The target is gamma-glutamylcyclotransferase from Comamonadaceae.

Target sequence: MPHSAGPAGPTRHVFVYGTLRAGGRNDIARFSPAPEHVADASIAGTLYDLGSYPGAVLGGTARVVGEIYAITSALEAQLDLLEEVKPGDSGEYIKRELKVQAGAKELVCLVYEIHPKRIVGRPVIASGDWLTHMRSIS

Starting minibinder sequence: DEEVYRIYRALRRLMIYYILTGGTLEEFRRAVREELAFYRRTYPNAPELLEEFAALWIRKRDEFLRRLRERQQ

Folding the sequences together gives this model.
């Protein structure tokens, strides 16, 4: 049976570290269809406290704790809107691609890095773990 | 004011999230109340305008839905 059109674009992976995490205030599982959890992971970066939400700056020696999800291109577009990604890296978050260790394999993941202008003077979350941080101050 | 800006962004993000995920208005209102409670506890001088910010974002919901539909065309 011939296909009238090819399938949707390739599955992408996203690493989420903040309110989108499982159990977070804006849990990614509410999106429809729900994304598939692939792995718990961490990345090199520094996690900053922005109030009720965090921002990570990639690189350096610190770690940011998060989760990898398999997502569709449609969900990627929704996350770009939620994170206010804009041309020329002028938005609230900047969309990056980063290789992330996922169990025994490595996956190229989207990561939403906070624009560096937003972390000026903000506290570092030393644990790198947003959900643990939020539970400790609740 | 940096604190006011961050509160504004947090409420905008909640609005976008609940619109994108098909949340009801009541679910959004509840999430806003929880967010305001967090800010009152954490930032005792939080702006007296927090309820007005919430009302503003509730009213802007339809405008944002229209923009989202245009992106899907």

All structures and binding outcomes here are predictions from a modelled interface, not measurements.

## Variant 1: R13K and F64M

Binder R13, on helix 1, hydrogen-bonds to target T19, rests against L82 and forms a salt bridge with E83. Binder F64, on helix 3, touches target L81. In predicted binding, is the R13K and F64M variant an improvement or a regression over the starting design?

Result: Neither; it performs on par, and the start remains the running best. K13 keeps target L82 and E83 but loses T19, while M64 makes no lasting contact. The T19 bond and the ring at binder position 64 seem dispensable.

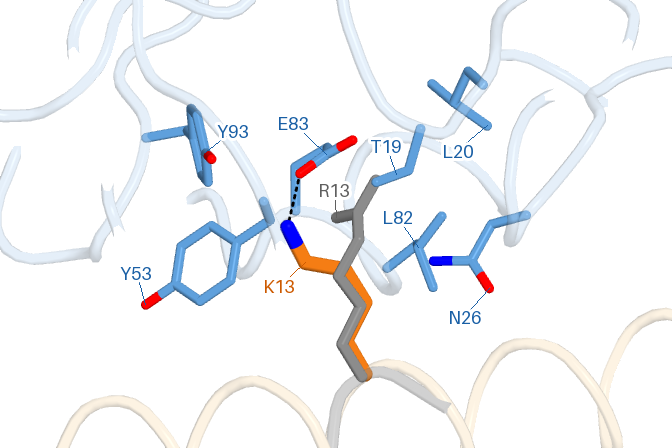
R13K near target T19, L82 and E83, with the old side chain gray, the new one orange and target residues blue. Only one of the repeated predictions is pictured each time, with dashes for its possible hydrogen bonds; the text goes by what most predictions agree on, which may be fewer bonds.

## Variant 2: I16V and R29K

Binder I16, on helix 1, touches target L82, while binder R29, on helix 2, has no stable partner on the target. Do I16V and R29K compromise predicted binding relative to the running best?

Result: No, the variant matches it and is not kept. The smaller valine still reaches target L82, and K29 stays out of contact, which may be why little changes.

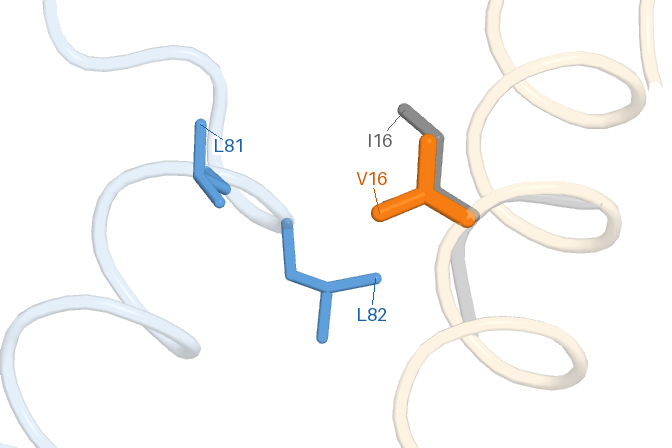
I16V beside target L81 and L82.

## Variant 3: R9V and I16L

On helix 1, binder R9 forms salt bridges with target E84 and E92, and binder I16 meets target L82. Is the binder predicted to be worse after R9V and I16L?

Result: No, it is predicted to bind better and becomes the running best. V9 gives up the salt bridges and lies against target Y53 and E92, while L16 reaches both target L81 and L82. Nonpolar packing may outweigh the lost charge pairs, though this variant alone cannot separate the mutations.

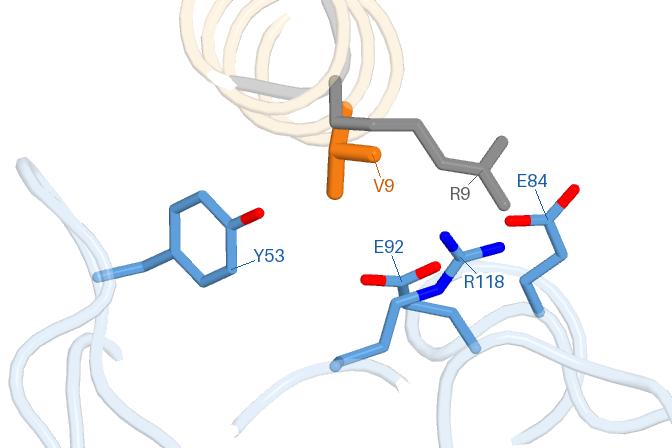
R9V among target Y53, E84, E92 and R118.

## Variant 4: Y17H

Binder Y17, on helix 1, nestles against target N26, D27, R30 and F31 and hydrogen-bonds to the D27 backbone. Is Y17H a predicted improvement or a regression over the running best?

Result: A regression, so Y17 stays. Histidine bonds to the backbone of target N26 and D27 but no longer packs against D27. Hydrogen bonds apparently cannot make up for the smaller ring.

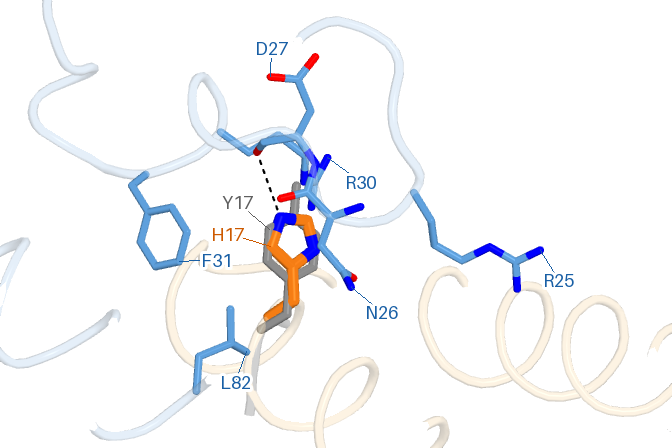
Y17H with target N26, D27, R30 and F31.

## Variant 5: L14F and A31M

Binder L14, on helix 1, grazes target R25 and N26, and the backbone of binder A31, on helix 2, hydrogen-bonds to R25. Do L14F and A31M compromise modelled binding?

Result: Yes, and both are dropped. F14 presses against target R25 and N26, but M31 loses the backbone bond and only brushes R25. The added bulk may crowd this arginine, though either mutation could be responsible.

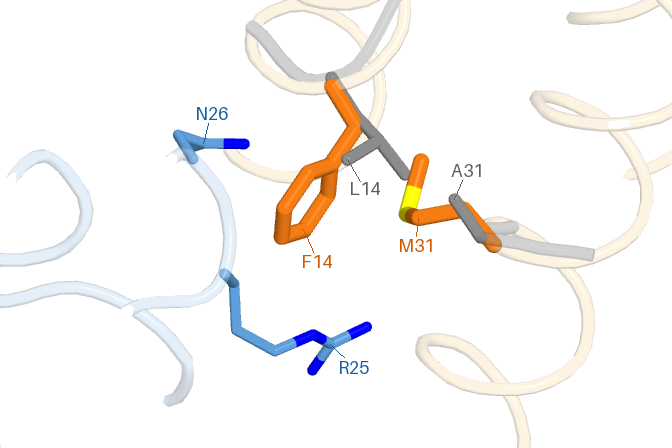
L14F and A31M beside target R25 and N26.

## Variant 6: L20N and E35W

Binder L20, on helix 1, sits against target F31, Q78 and L81. Binder E35, on helix 2, forms a salt bridge with target R25 and a hydrogen bond with S52. Is the binder expected to be worse after L20N and E35W?

Result: Yes, it is predicted to bind far worse and is set aside. No reliable bound arrangement emerges, so the new contacts are unknown. Plausible causes are a polar group on a largely hydrophobic patch and a bulky ring replacing a charge partner.

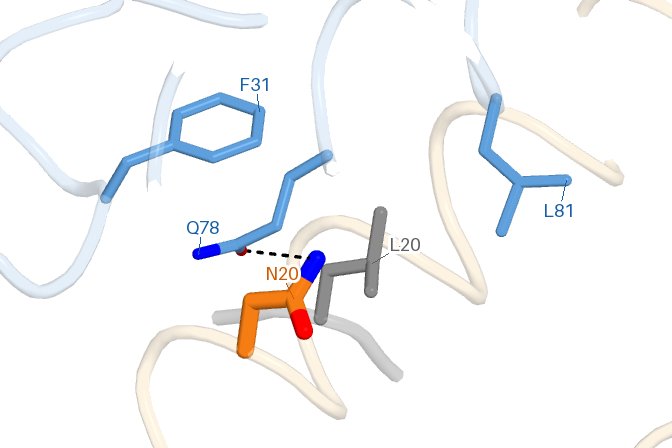
L20N with target F31, Q78 and L81.

## Variant 7: A31E and F38T

On helix 2, binder A31 bonds through its backbone to target R25, and binder F38 covers target G51, S52, M134 and I137. In computed binding, are A31E and F38T an improvement or a regression?

Result: Neither; the variant performs on par and is not carried forward. E31 keeps the backbone bond and adds a salt bridge to target R25, while T38 loses hold of its patch. A gain and a loss may cancel, or both may be minor.

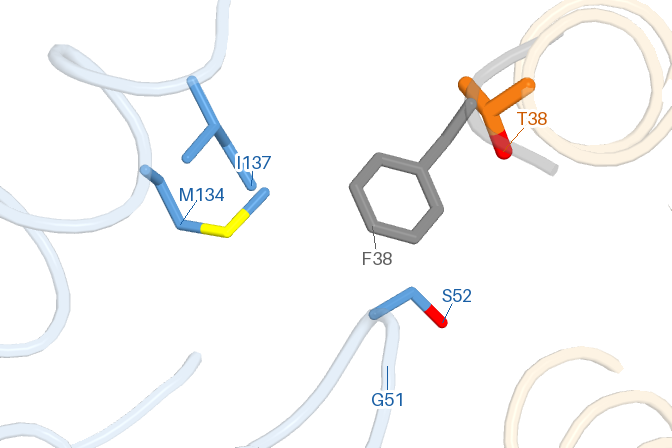
F38T near target G51, S52, M134 and I137.

## Variant 8: L16P and E34A

Binder L16 contacts target L81 and L82, while binder E34, on helix 2, only skims target R25. Do L16P and E34A compromise predicted binding?

Result: Yes, severely, and the running best stands. P16 touches only target L82, and A34 has no lasting contact. Binder Y5, R6 and V9 also lose some packing. Proline lacks the backbone hydrogen that a helix needs, so it may distort helix 1, although its effect is not isolated.

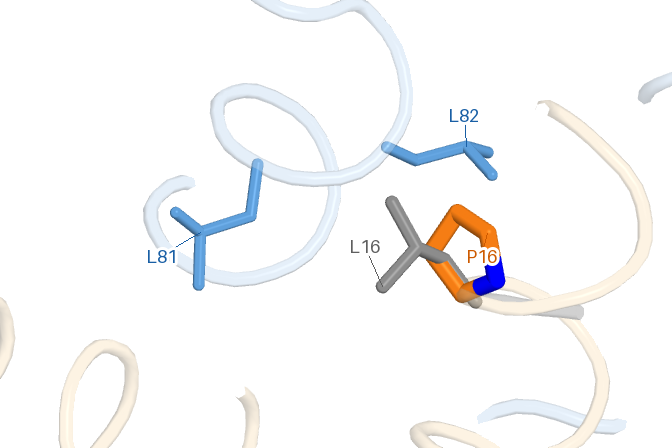
L16P beside target L81 and L82.

## Variant 9: Y17L and E34P

Binder Y17 engages target N26, D27, R30 and F31, and binder E34 lies at the fringe of target R25. Is the binder predicted to be worse after Y17L and E34P?

Result: Yes, far worse, and neither mutation is kept. L17 loses both the packing and the hydrogen bond with target D27, and binder T21 and E27 lose their polar links to target R30. P34 makes no stable contact. Losing the tyrosine and putting proline into helix 2 could both contribute.

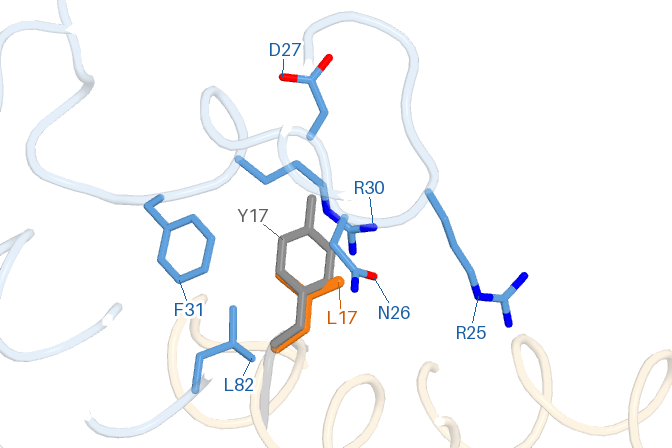
Y17L with target N26, D27, R30 and F31.

## Variant 10: Y5W

Binder Y5, early in helix 1, leans on target E92 and R118 and hydrogen-bonds to both. Is Y5W a predicted improvement or a regression?

Result: Neither, so Y5 stays. Tryptophan touches both target residues and keeps the E92 bond, while binder E2 gains a salt bridge to target R118. Either aromatic ring seems to suit this site.

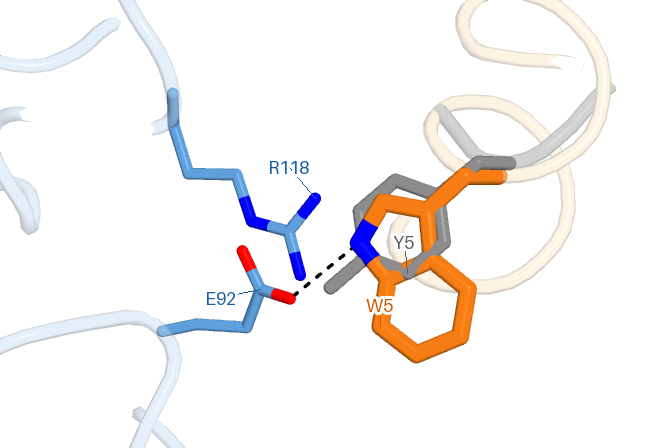
Y5W beside target E92 and R118.

## Variant 11: L16I

Binder L16 rests on target L81 and L82. Does L16I, which restores the starting residue, compromise modelled binding?

Result: No, it matches the running best, which keeps L16. Isoleucine now reaches both target leucines too. This variant differs from the start only by R9V, which suggests that R9V supplies most of the gain in variant 3.

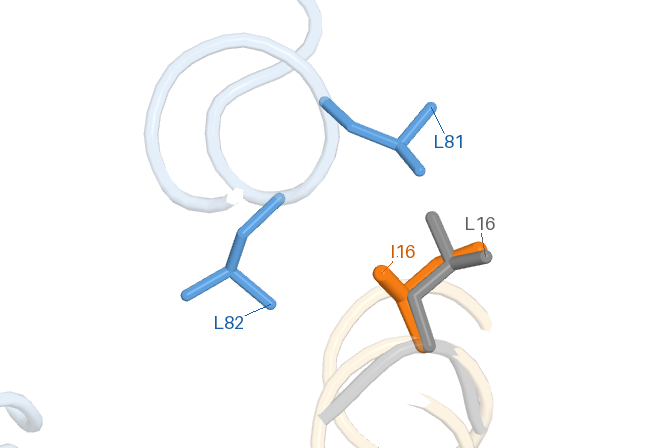
L16I next to target L81 and L82.

## Variant 12: T21D

Binder T21, on helix 1, hydrogen-bonds to target R30 and fits against R30 and F31. Is the binder expected to be worse after T21D?

Result: Yes, it is predicted to bind far worse, so T21 stays. D21 forms a salt bridge with target R30 but leaves F31, and binder E27 loses its own bridge to R30. The new charge pair probably just replaces an existing one, while placing a charge beside a hydrophobic ring.

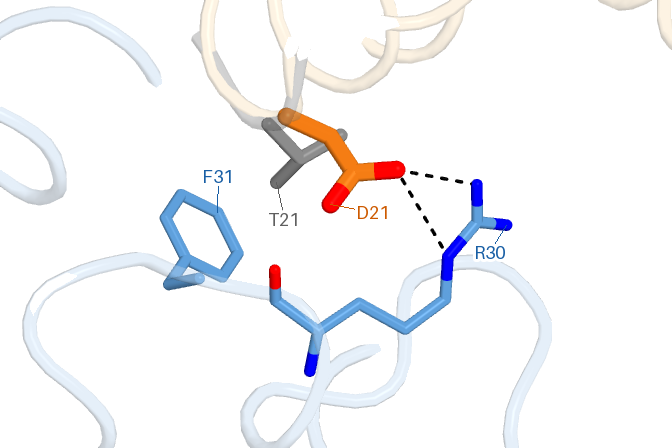
T21D beside target R30 and F31.

## Variant 13: Y5E and Y18V

On helix 1, binder Y5 contacts target E92 and R118, and binder Y18 lies against target R30. In predicted binding, are Y5E and Y18V an improvement or a regression?

Result: A regression, and both are discarded. E5 pairs with target R118 but loses E92, which may repel it. V18 falls out of contact, and binder T21 loses its hydrogen bond to target R30. The loss of either ring could matter.

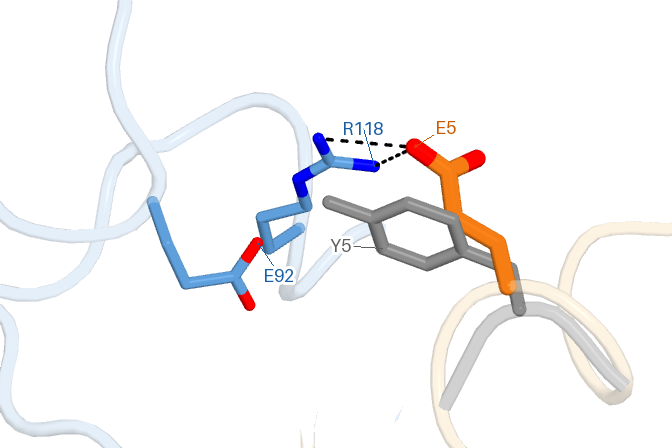
Y5E near target E92 and R118.

## Variant 14: L20M

Binder L20 occupies the patch formed by target F31, Q78 and L81. Does L20M compromise computed binding?

Result: No, it matches the running best and is not adopted. Methionine reaches the same target residues, suggesting that a similarly sized hydrophobic side chain is enough here.

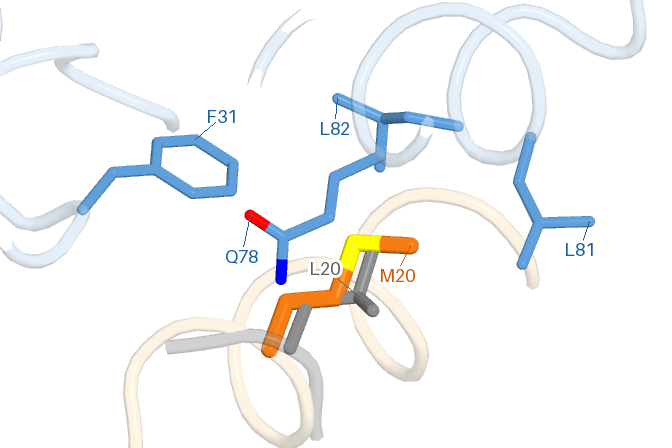
L20M among target F31, Q78, L81 and L82.

## Variant 15: E48D

Binder E48 sits in a loop and has no persistent contact with the target. Is the binder predicted to be worse after E48D?

Result: No, it is predicted to bind better and becomes the running best. D48 also stays out of contact. Elsewhere, binder R12, L14 and Y39 gain contacts with target E84, R25 and G51 respectively, while binder L16 and E35 lose some packing. The contacts do not clearly explain the gain.

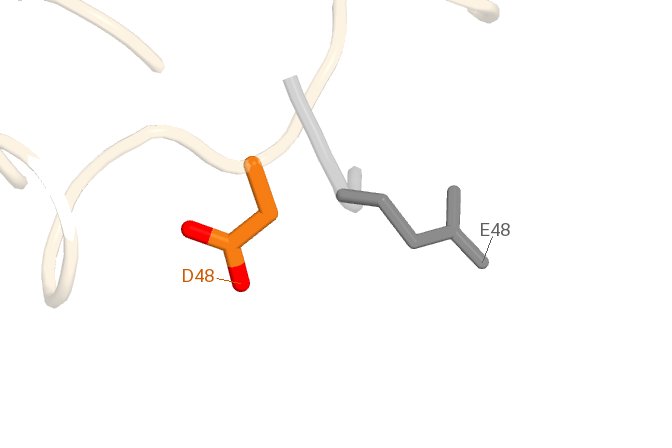
E48D, with the old binder laid onto the new pose and no target residue close enough to draw.

## Variant 16: I7L

Binder I7, on helix 1, does not consistently touch the target. Is I7L a predicted improvement or a regression over the running best?

Result: Neither; it performs on par, and I7 stays. L7 likewise makes no lasting contact. Binder F38 and Y39 lose some contacts around target G51 and S52, apparently at little cost.

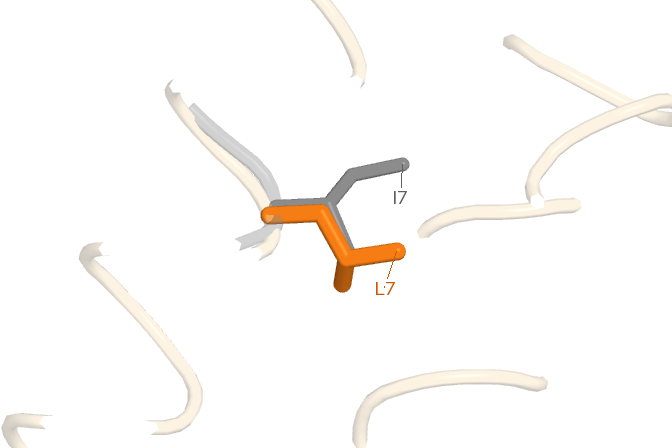
I7L, with no target residue near enough to show.

## What this target wants

The best design overall carries R9V, I16L and E48D and is predicted to bind better than the start.

Final sequence: DEEVYRIYVALRRLMLYYILTGGTLEEFRRAVREELAFYRRTYPNAPDLLEEFAALWIRKRDEFLRRLRERQQ

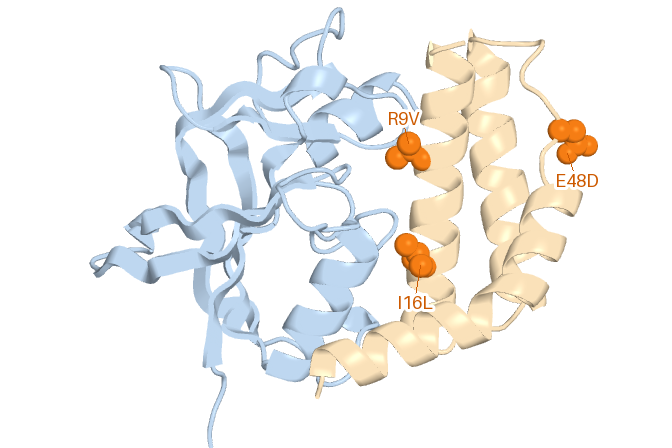
The final complex, with the target pale blue, the binder pale orange and side chains that differ from the start as orange spheres.

The predictions favor an interface built on binder helix 1, with tyrosine at 17 against target N26, D27, R30 and F31, and neutral threonine at 21 against R30 and F31. They favor hydrophobic residues along the same face: valine at 9 by target Y53, leucine or isoleucine at 16 by L82, and leucine or methionine at 20 by F31. Binder position 5 suits an aromatic ring beside target E92 and R118, and position 13 accepts arginine or lysine opposite target E83.

On helix 2, binder A31 and E35 hold target R25, while binder F38 and Y39 cover target G51 and S52, although F38 can be replaced when A31E accompanies it. Aspartate is favored at binder loop position 48, for unclear reasons.

The predictions argue against histidine at binder position 17 and aspartate at 21. On the less certain evidence of paired mutations, they also disfavor proline within the helices, added bulk around target R25, a polar residue at binder position 20, and removing the rings at 5 and 18 together.